# Exploring a minibinder's interface with a DUF4258 protein

The target was a DUF4258 domain-containing protein from Phycisphaerae.

Target sequence: MRGMDAKARRALRTIRGCVRSERYIVLPHFTQQMDRRGLFWPDVLAVLDDPAEVKAQGFDRFSRRKWILTGTAADGLGVEIVCVLDVDERGEVTVFITIY

Starting minibinder: NYEKIFIKYLRRELKQLIEIFKYFKRILKKDKDKDKEMYKEVEKMLKELEKYLDDFDELAKKIDYKTLKKEYNKVKDKADKKANKIDSEYFLN

Predicted complex (target, then binder):
């Protein structure tokens, strides 16, 4: 089940590290989608802790690779998190773009 | 009392908005030729938010919470409208 390729494993480790150290940005649409779906930050953390799938899917407008993490919210519903990895003066930063 | 807790929450929310606009400024700078007008708008909004944060504690001491919340909401609504425009244009397809 954990046949994730090396790039996806590194991305997941980076995302987890960013969240643990509070080096992340939650864009407005992500928050709006969480509100619409009745999702809370612990649901995001649950997906990061044990995602069913982590894959690269396309690039954003700034030529950064998009990562999609698929998993299950606390209520058992499926969730897809879309984010990119970036770097600022703090080091690595995760930008959470949207959640389905 | 509860007002002090609410004021602390408003301050945290304002700091989060500032972080979003700092991010927008940085990312739009990377593509500087594409949208100079939007970069200027982000820069203006960021400066406005930073000035408001700098003055926030003094303002909170001078006026009652209902008035503070009303003025805060005006600033937040303005920032949210700009942030949503940028988010829609650059991050949602």
């Amino acid at each position: 089940m954990r046949g994730m390729d090396a790039k996806a494993r590194r991305a997941l480790r980076t995302i987890r590290g960013c969240v643990r150290s509070e080096r992340y940005i939650v864009l407005p649409h992500f928050t709006q989608q969480m509100d619409r779906r009745g999702l809370f930050w612990p649901d995001v953390l649950a997906v990061l802790d044990d995602p069913a799938e982590v894959k690269a899917q396309g690039f954003d407008r700034f030529s950064r690779r998009k990562w999609i993490l698929t998993g299950t919210a606390a209520d058992g519903l499926g969730v897809e998190i879309v984010c990119v990895l970036d770097v600022d003066e703090r080091g690595e930063v995760t930008v959470f773009i949207t959640i389905y | 009392n509860y007002e002090k807790i609410f004021i602390k929450y408003l301050r945290r929310e304002l700091k989060q908005l500032i972080e979003i606009f700092k991010y927008f400024k940085r990312i739009l700078k990377k593509d500087k030729d594409k949208d100079k007008e939007m970069y200027k708008e982000v820069e203006k909004m960021l400066k406005e938010l930073e000035k408001y944060l700098d003055d926030f504690d003094e303002l909170a001491k001078k006026i009652d919470y209902k008035t503070l919340k009303k003025e805060y909401n005006k600033v937040k609504d303005k920032a949210d409208k700009k942030a949503n425009k940028i988010d829609s244009e650059y991050f949602l397809n």

All structures and binding outcomes described here were computed, and none was measured.

## 1. D80W

Asp80, on the binder's third helix, had no lasting contact with the target. Replacing it with tryptophan gave a predicted gain, and this mutant became the reference. Trp80 rested against target Pro28. Aromatic rings pair well with proline, so the larger side chain probably reached nonpolar surface that aspartate could not use.

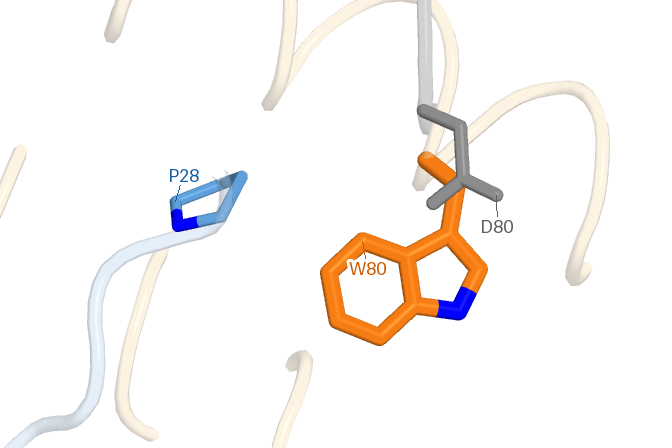
D80W beside target Pro28, with the old side chain in gray, the new one in orange and the target in blue. Each close-up shows one of several predicted models, with close polar atoms joined by dashes; the discussion ignores those that don't recur across predictions.

## 2. I27V/N84D

Binder Ile27, on helix 1, lay against target Phe62, while Asn84, on helix 3, grazed target Pro28 and Gln32. Predicted binding was weaker, so the reference stood. Val27 still met target Phe62, and Asp84 hydrogen-bonded to target Gln32. These contacts did not explain the loss.

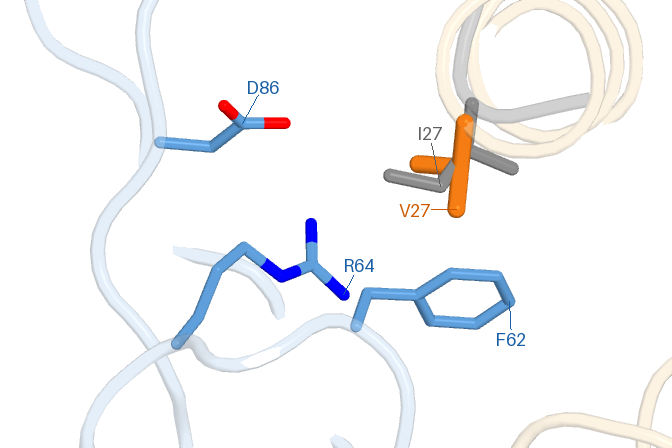
I27V with target Phe62, Arg64 and Asp86.

## 3. R26I

Arg26, on binder helix 1, formed a salt bridge with target Asp86 and touched target Asp88. The change was predicted to be tolerated but was not kept. Ile26 stayed against Asp88, while Asp86 gained a hydrogen bond from binder Tyr23 and a salt bridge from binder Lys30. Those neighbours may have compensated for the arginine.

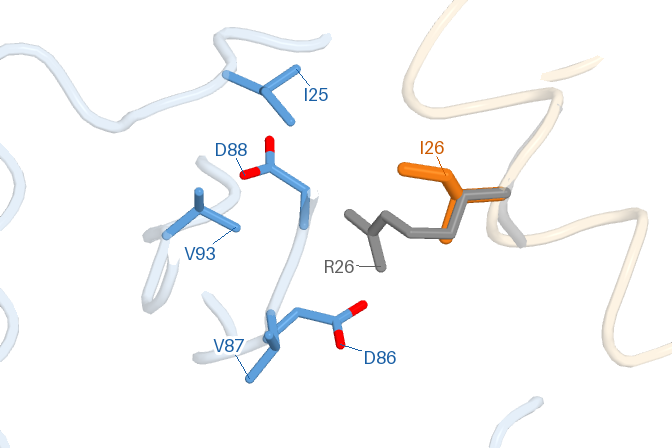
R26I among target Ile25, Asp86, Val87, Asp88 and Val93.

## 4. Y90A

Tyr90, late in binder helix 3, leaned on target Arg61. Trimming it to alanine was predicted to diminish binding, so the tyrosine stayed. Ala90 hardly reached target Arg61 or Phe62, and binder Glu89 lost its backbone hydrogen bond to Arg61. The ring probably gave the arginine a broad face to lie on, which a new salt bridge from binder Asp35 did not replace.

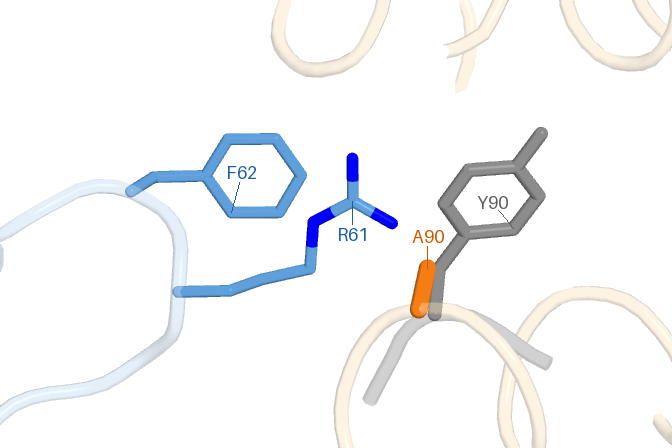
Y90A next to target Arg61 and Phe62.

## 5. I20A

Ile20, on binder helix 1, only brushed target Ile25, Val26 and Pro28. With alanine there, predicted affinity was higher, making this the new reference. Ala20 settled onto target Pro28, as did binder Leu17 and Phe24, although binder Trp80 and Asp87 left it. Binder Tyr23 also gained a hydrogen bond to target Asp86. The smaller side chain likely let helix 1 sit more snugly over the proline.

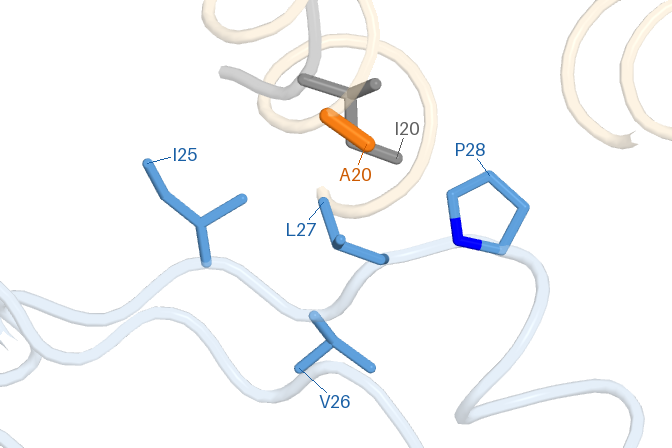
I20A facing target Ile25, Val26, Leu27 and Pro28.

## 6. L17I/F24R/I27V

All three changes lay on binder helix 1, where Leu17 touched target Pro28, Phe24 covered target Leu27 and Pro28, and Ile27 met target Phe62. The result was a large predicted loss, and the mutant was dropped. Val27 kept its partner, but Ile17 lost contact, Arg24 only skimmed the surface, and binder Ala20 came off Pro28. A branch close to the backbone at 17 or a charge beside the nonpolar patch could have unseated the helix, though the effects were not separable.

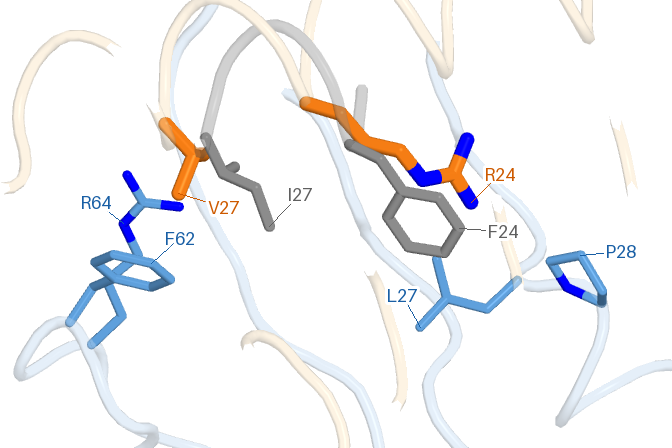
I27V and F24R with target Leu27, Pro28, Phe62 and Arg64.

## 7. Y23M/F24N/F91Y

On binder helix 1, Tyr23 lay across target Ile25, Leu27 and Val95 and hydrogen-bonded to target Arg64 and Asp86, while Phe24 covered target Leu27 and Pro28. On helix 3, Phe91 touched target Leu27 and Ile97, with a backbone hydrogen bond to target Lys66.

Predicted binding was far weaker, and the reference was retained. Met23 kept target Ile25 and Val95 but made no hydrogen bonds, Asn24 had no stable partner, and Tyr91 met target Leu27, Phe62 and Ile97. Binder Ala20 again left target Pro28. Losing Tyr23's combination of ring and hydroxyl was a plausible cause, but that change was never tested alone.

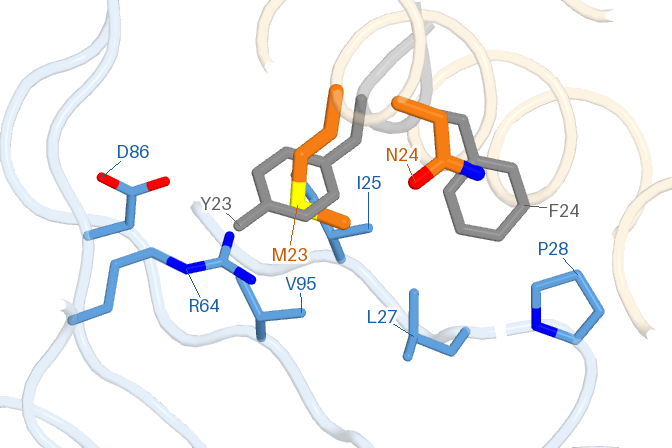
Y23M and F24N with target Ile25, Leu27, Pro28, Arg64, Asp86 and Val95.

## 8. R12L/Q16F/F91Y

On binder helix 1, Arg12 had no regular partner and Gln16 grazed target Tyr24 and Val26. Phe91, on helix 3, still met target Leu27, Ile97 and Lys66. Together the changes were predicted to boost binding, and all were carried forward.

Leu12 touched target Trp41, Phe16 nestled among target Tyr24, Val26 and Trp41, and Tyr91 moved to target Arg61. Binder Phe6 and Tyr9 also reached target Phe40, with Tyr9 adding target Pro42. Trading polar side chains for hydrophobic ones probably extended the interface along this aromatic patch, though this mutant alone could not apportion the credit.

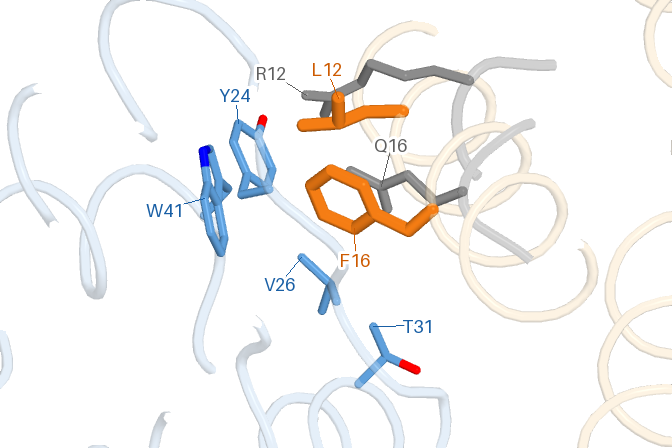
Q16F and R12L with target Tyr24, Val26, Thr31 and Trp41.

## 9. D77N

Asp77, on binder helix 3, made no persistent target contact. Predicted affinity was essentially unchanged, and so the reference stayed. Asn77 made no contact either, suggesting that charge mattered little there.

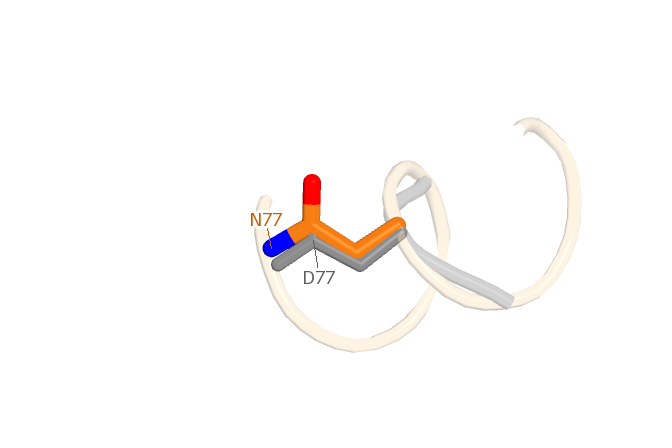
D77N, with no target residue near enough to draw.

## 10. L17I

Leu17, on binder helix 1, rested on target Pro28. Switching to its isomer was predicted to be damaging, and the change was discarded. Ile17 left the proline and only brushed target Thr31. Isoleucine branches nearer the backbone, so shape and reach apparently mattered beyond hydrophobicity. This may also have contributed to mutant 6's loss.

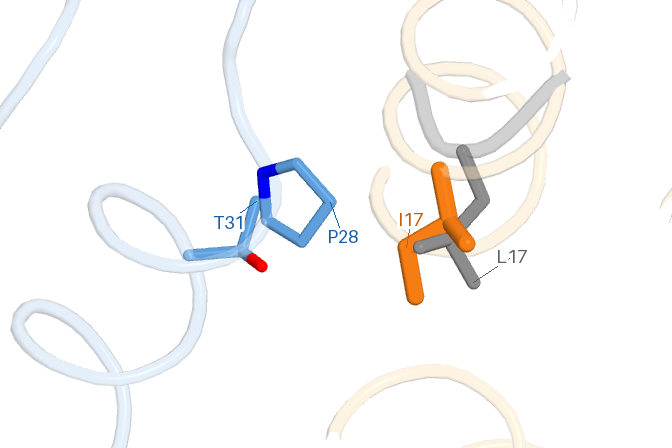
L17I near target Pro28 and Thr31.

## 11. L10M/E41Q/Y52F

Binder Leu10, on helix 1, and Glu41 and Tyr52, on helix 2, all lacked stable target contacts. The combination was predicted to be tolerated, without displacing the reference. None of the replacements engaged the target, which probably explained the neutral result, although binder Phe16 and Trp80 picked up target Thr31.

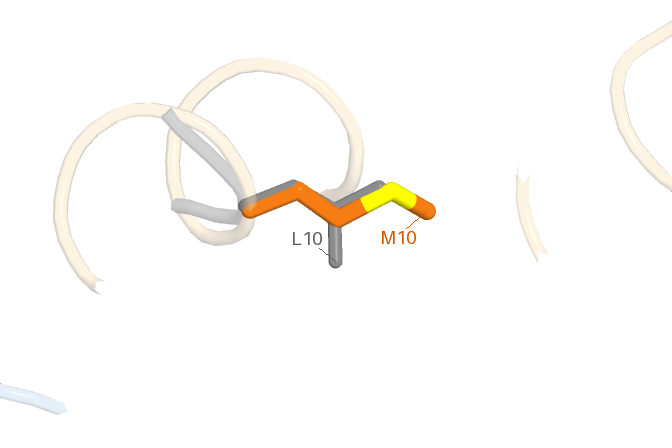
L10M, with no target residue within drawing range.

## 12. L17F/F24S

Leu17 and Phe24, on binder helix 1, both touched target Pro28. Predicted binding was stronger, and this mutant took over as the reference. Phe17 held the proline, while Ser24 made no lasting contact. Binder Phe16 reached target Thr31, and binder Tyr23 and Trp80 gained hydrogen bonds to target Asp86 and the Pro28 backbone, respectively.

An aromatic face at 17 may have suited the proline, or less bulk at 24 may have eased the fit. Either way, Phe24 appeared dispensable in this setting, a caution against blaming its removal alone for mutants 6 and 7.

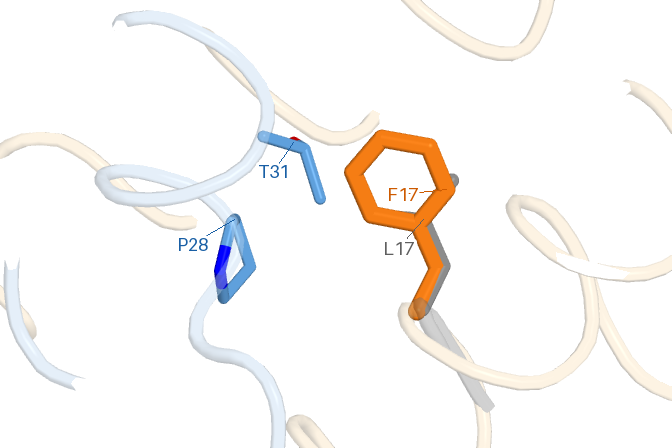
L17F near target Pro28 and Thr31.

## 13. W80T/Y90W/L92N

On binder helix 3, Trp80 now spanned target Pro28, Thr31, Gln32 and Asp35, hydrogen-bonding to Thr31 and the Pro28 backbone, while Tyr90 lay on target Arg61 and Phe62. Leu92, in the binder's terminal loop, touched target His29.

Predicted affinity was lower, and nothing was kept. Thr80 scarcely reached target Gln32, Trp90 retained only Phe62, and Asn92 grazed Arg61. Binder Asp87 also lost its hold on His29. Threonine was probably too small to cover the target helix, but any of the changes could have contributed.

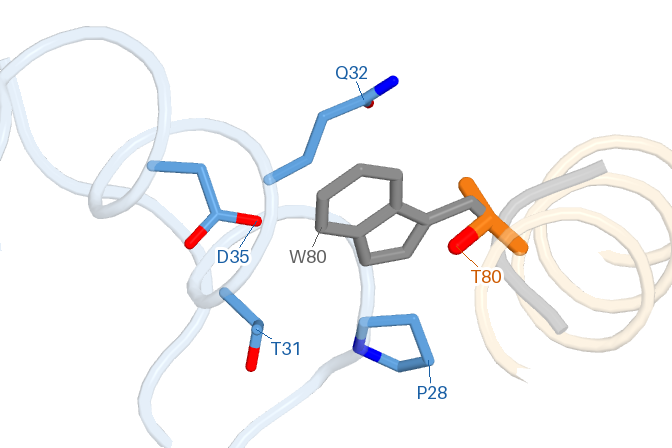
W80T opposite target Pro28, Thr31, Gln32 and Asp35.

## 14. I27V

Ile27, on binder helix 1, still sat against target Phe62. On its own, valine brought neither a predicted gain nor a loss, and it was not adopted. Val27 preserved the contact, and binder Tyr91 joined it there. This pointed toward the other changes in mutants 2 and 6, including N84D, though the reference had since changed.

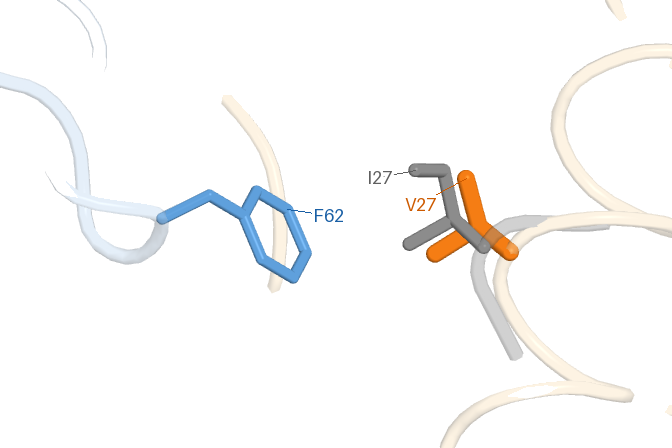
I27V beside target Phe62.

## 15. Y9H/Y72F

Tyr9, on binder helix 1, lay against target Phe40 and Pro42, whereas Tyr72, on helix 3, had no consistent partner. The pair produced a predicted loss and was set aside. His9 kept Phe40 but not Pro42, Phe72 remained unengaged, and binder Trp80 lost its hydrogen bonds. The smaller, more polar ring at 9 was the likelier cause, given its hydrophobic surroundings.

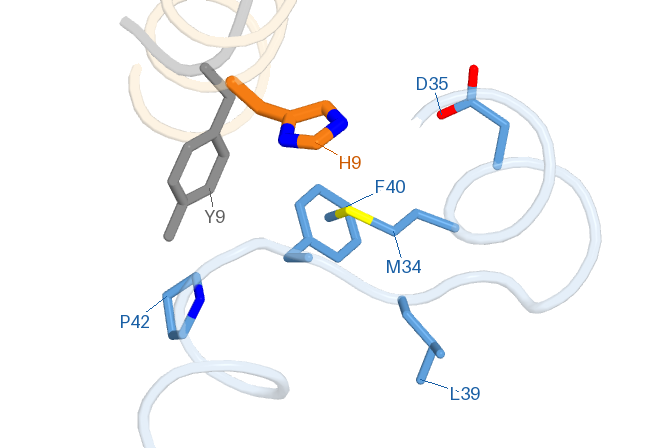
Y9H with target Met34, Asp35, Leu39, Phe40 and Pro42.

## 16. I27M/K76E/L92V

In the binder, Ile27 on helix 1 touched target Phe62, Lys76 on helix 3 skimmed target Asp35, and loop residue Leu92 met target His29. The changes were predicted to diminish binding sharply, so the reference held.

Met27 reached target Phe62 and Arg64, Glu76 had no partner, and Val92 kept His29 while adding a backbone hydrogen bond to target Lys66. The binder shifted as a whole, and its Phe6 and Tyr9 left the patch around target Phe40. That displacement probably outweighed the local additions, but which change caused it was unclear.

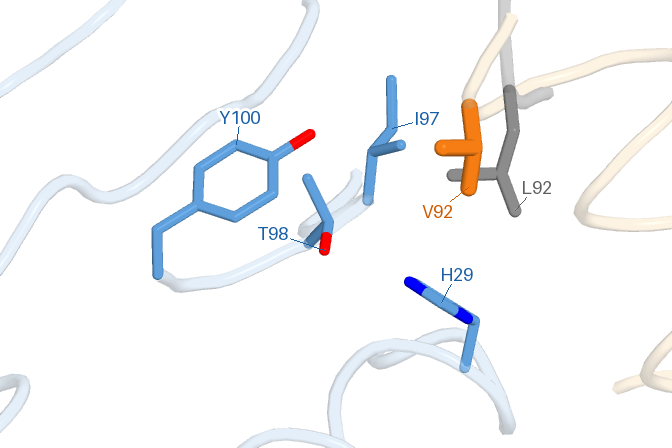
L92V with target His29, Ile97, Thr98 and Tyr100.

## 17. Y2L/R26K/V75R

Binder Tyr2 and Arg26, on helix 1, and Val75, on helix 3, had no sustained target contacts in the reference. Predicted binding was about the same, and the changes were left behind. Leu2 and Arg75 stayed unengaged, while Lys26 formed a salt bridge with target Glu89. Surface charge pairs compete with water, which may be why this one added little.

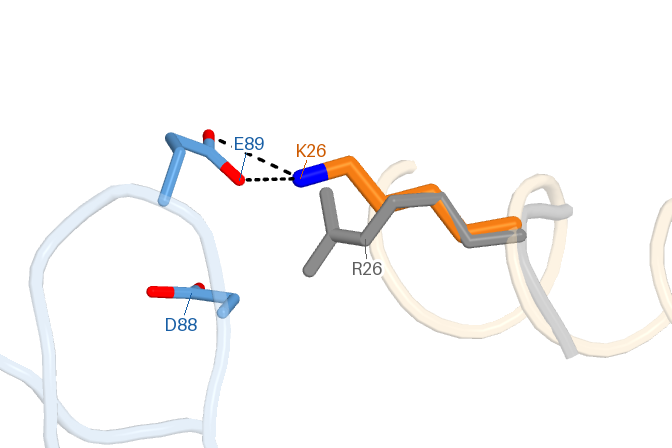
R26K near target Asp88 and Glu89.

## 18. F16A

Phe16, on binder helix 1, sat among target Tyr24, Val26, Thr31 and Trp41. With alanine, predicted affinity was much lower, so the phenylalanine remained. Ala16 had no stable contact, and binder Phe6 and Tyr9 came away from the patch around target Phe40. This isolated change suggested that the ring both filled its own site and anchored the early part of the helix.

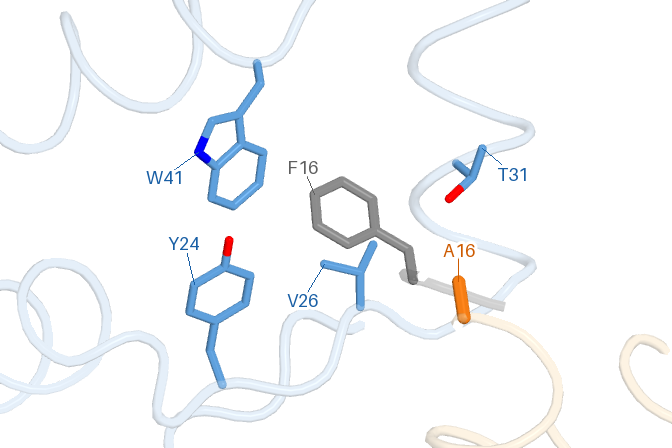
F16A among target Tyr24, Val26, Thr31 and Trp41.

## The final design and what the target favors

The best design was mutant 12, carrying R12L/Q16F/L17F/I20A/F24S/D80W/F91Y. Its predicted binding was far stronger than the starting design's, and its interface was modelled with confidence.

Final sequence: NYEKIFIKYLRLELKFFIEAFKYSKRILKKDKDKDKEMYKEVEKMLKELEKYLDDFDELAKKIDYKTLKKEYNKVKDKAWKKANKIDSEYYLN

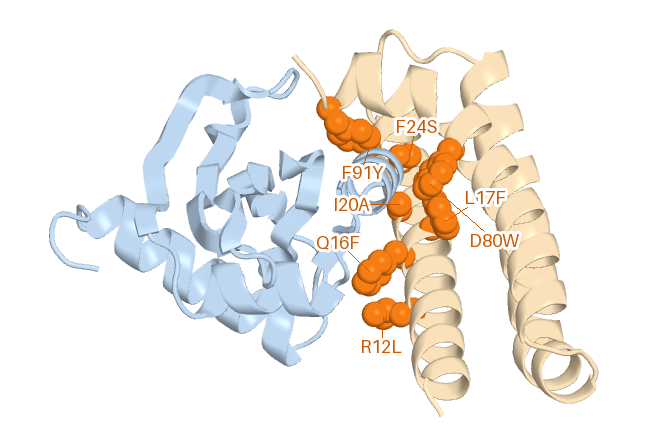
The final complex, with the target in pale blue, the binder in pale orange and side chains that differ from the start as orange spheres.

The predictions favored a long, largely hydrophobic face on binder helix 1. The clearest need was an aromatic ring at 16, against target Tyr24, Val26, Thr31 and Trp41, accompanied by Leu12 on target Trp41 and by Phe6 and Tyr9 around target Phe40. Target Pro28 was best served by a small alanine at binder position 20 and phenylalanine or leucine at 17. Binder Tyr23 combined nonpolar contact with hydrogen bonds to target Arg64 and Asp86, while isoleucine or valine at 27 sufficed for target Phe62.

On binder helix 3, the predictions favored tryptophan at 80, over the target helix beginning at Pro28, and tyrosine at 90, against target Arg61 and Phe62. Binder Asp87 and Leu92 held target His29.

They argued against alanine at binder positions 16 and 90 and isoleucine at 17. Replacing binder Tyr9 or Tyr23, or introducing Asp84, also looked risky, though only in combined changes. Changes away from the interface and rearranged surface salt bridges offered little predicted benefit.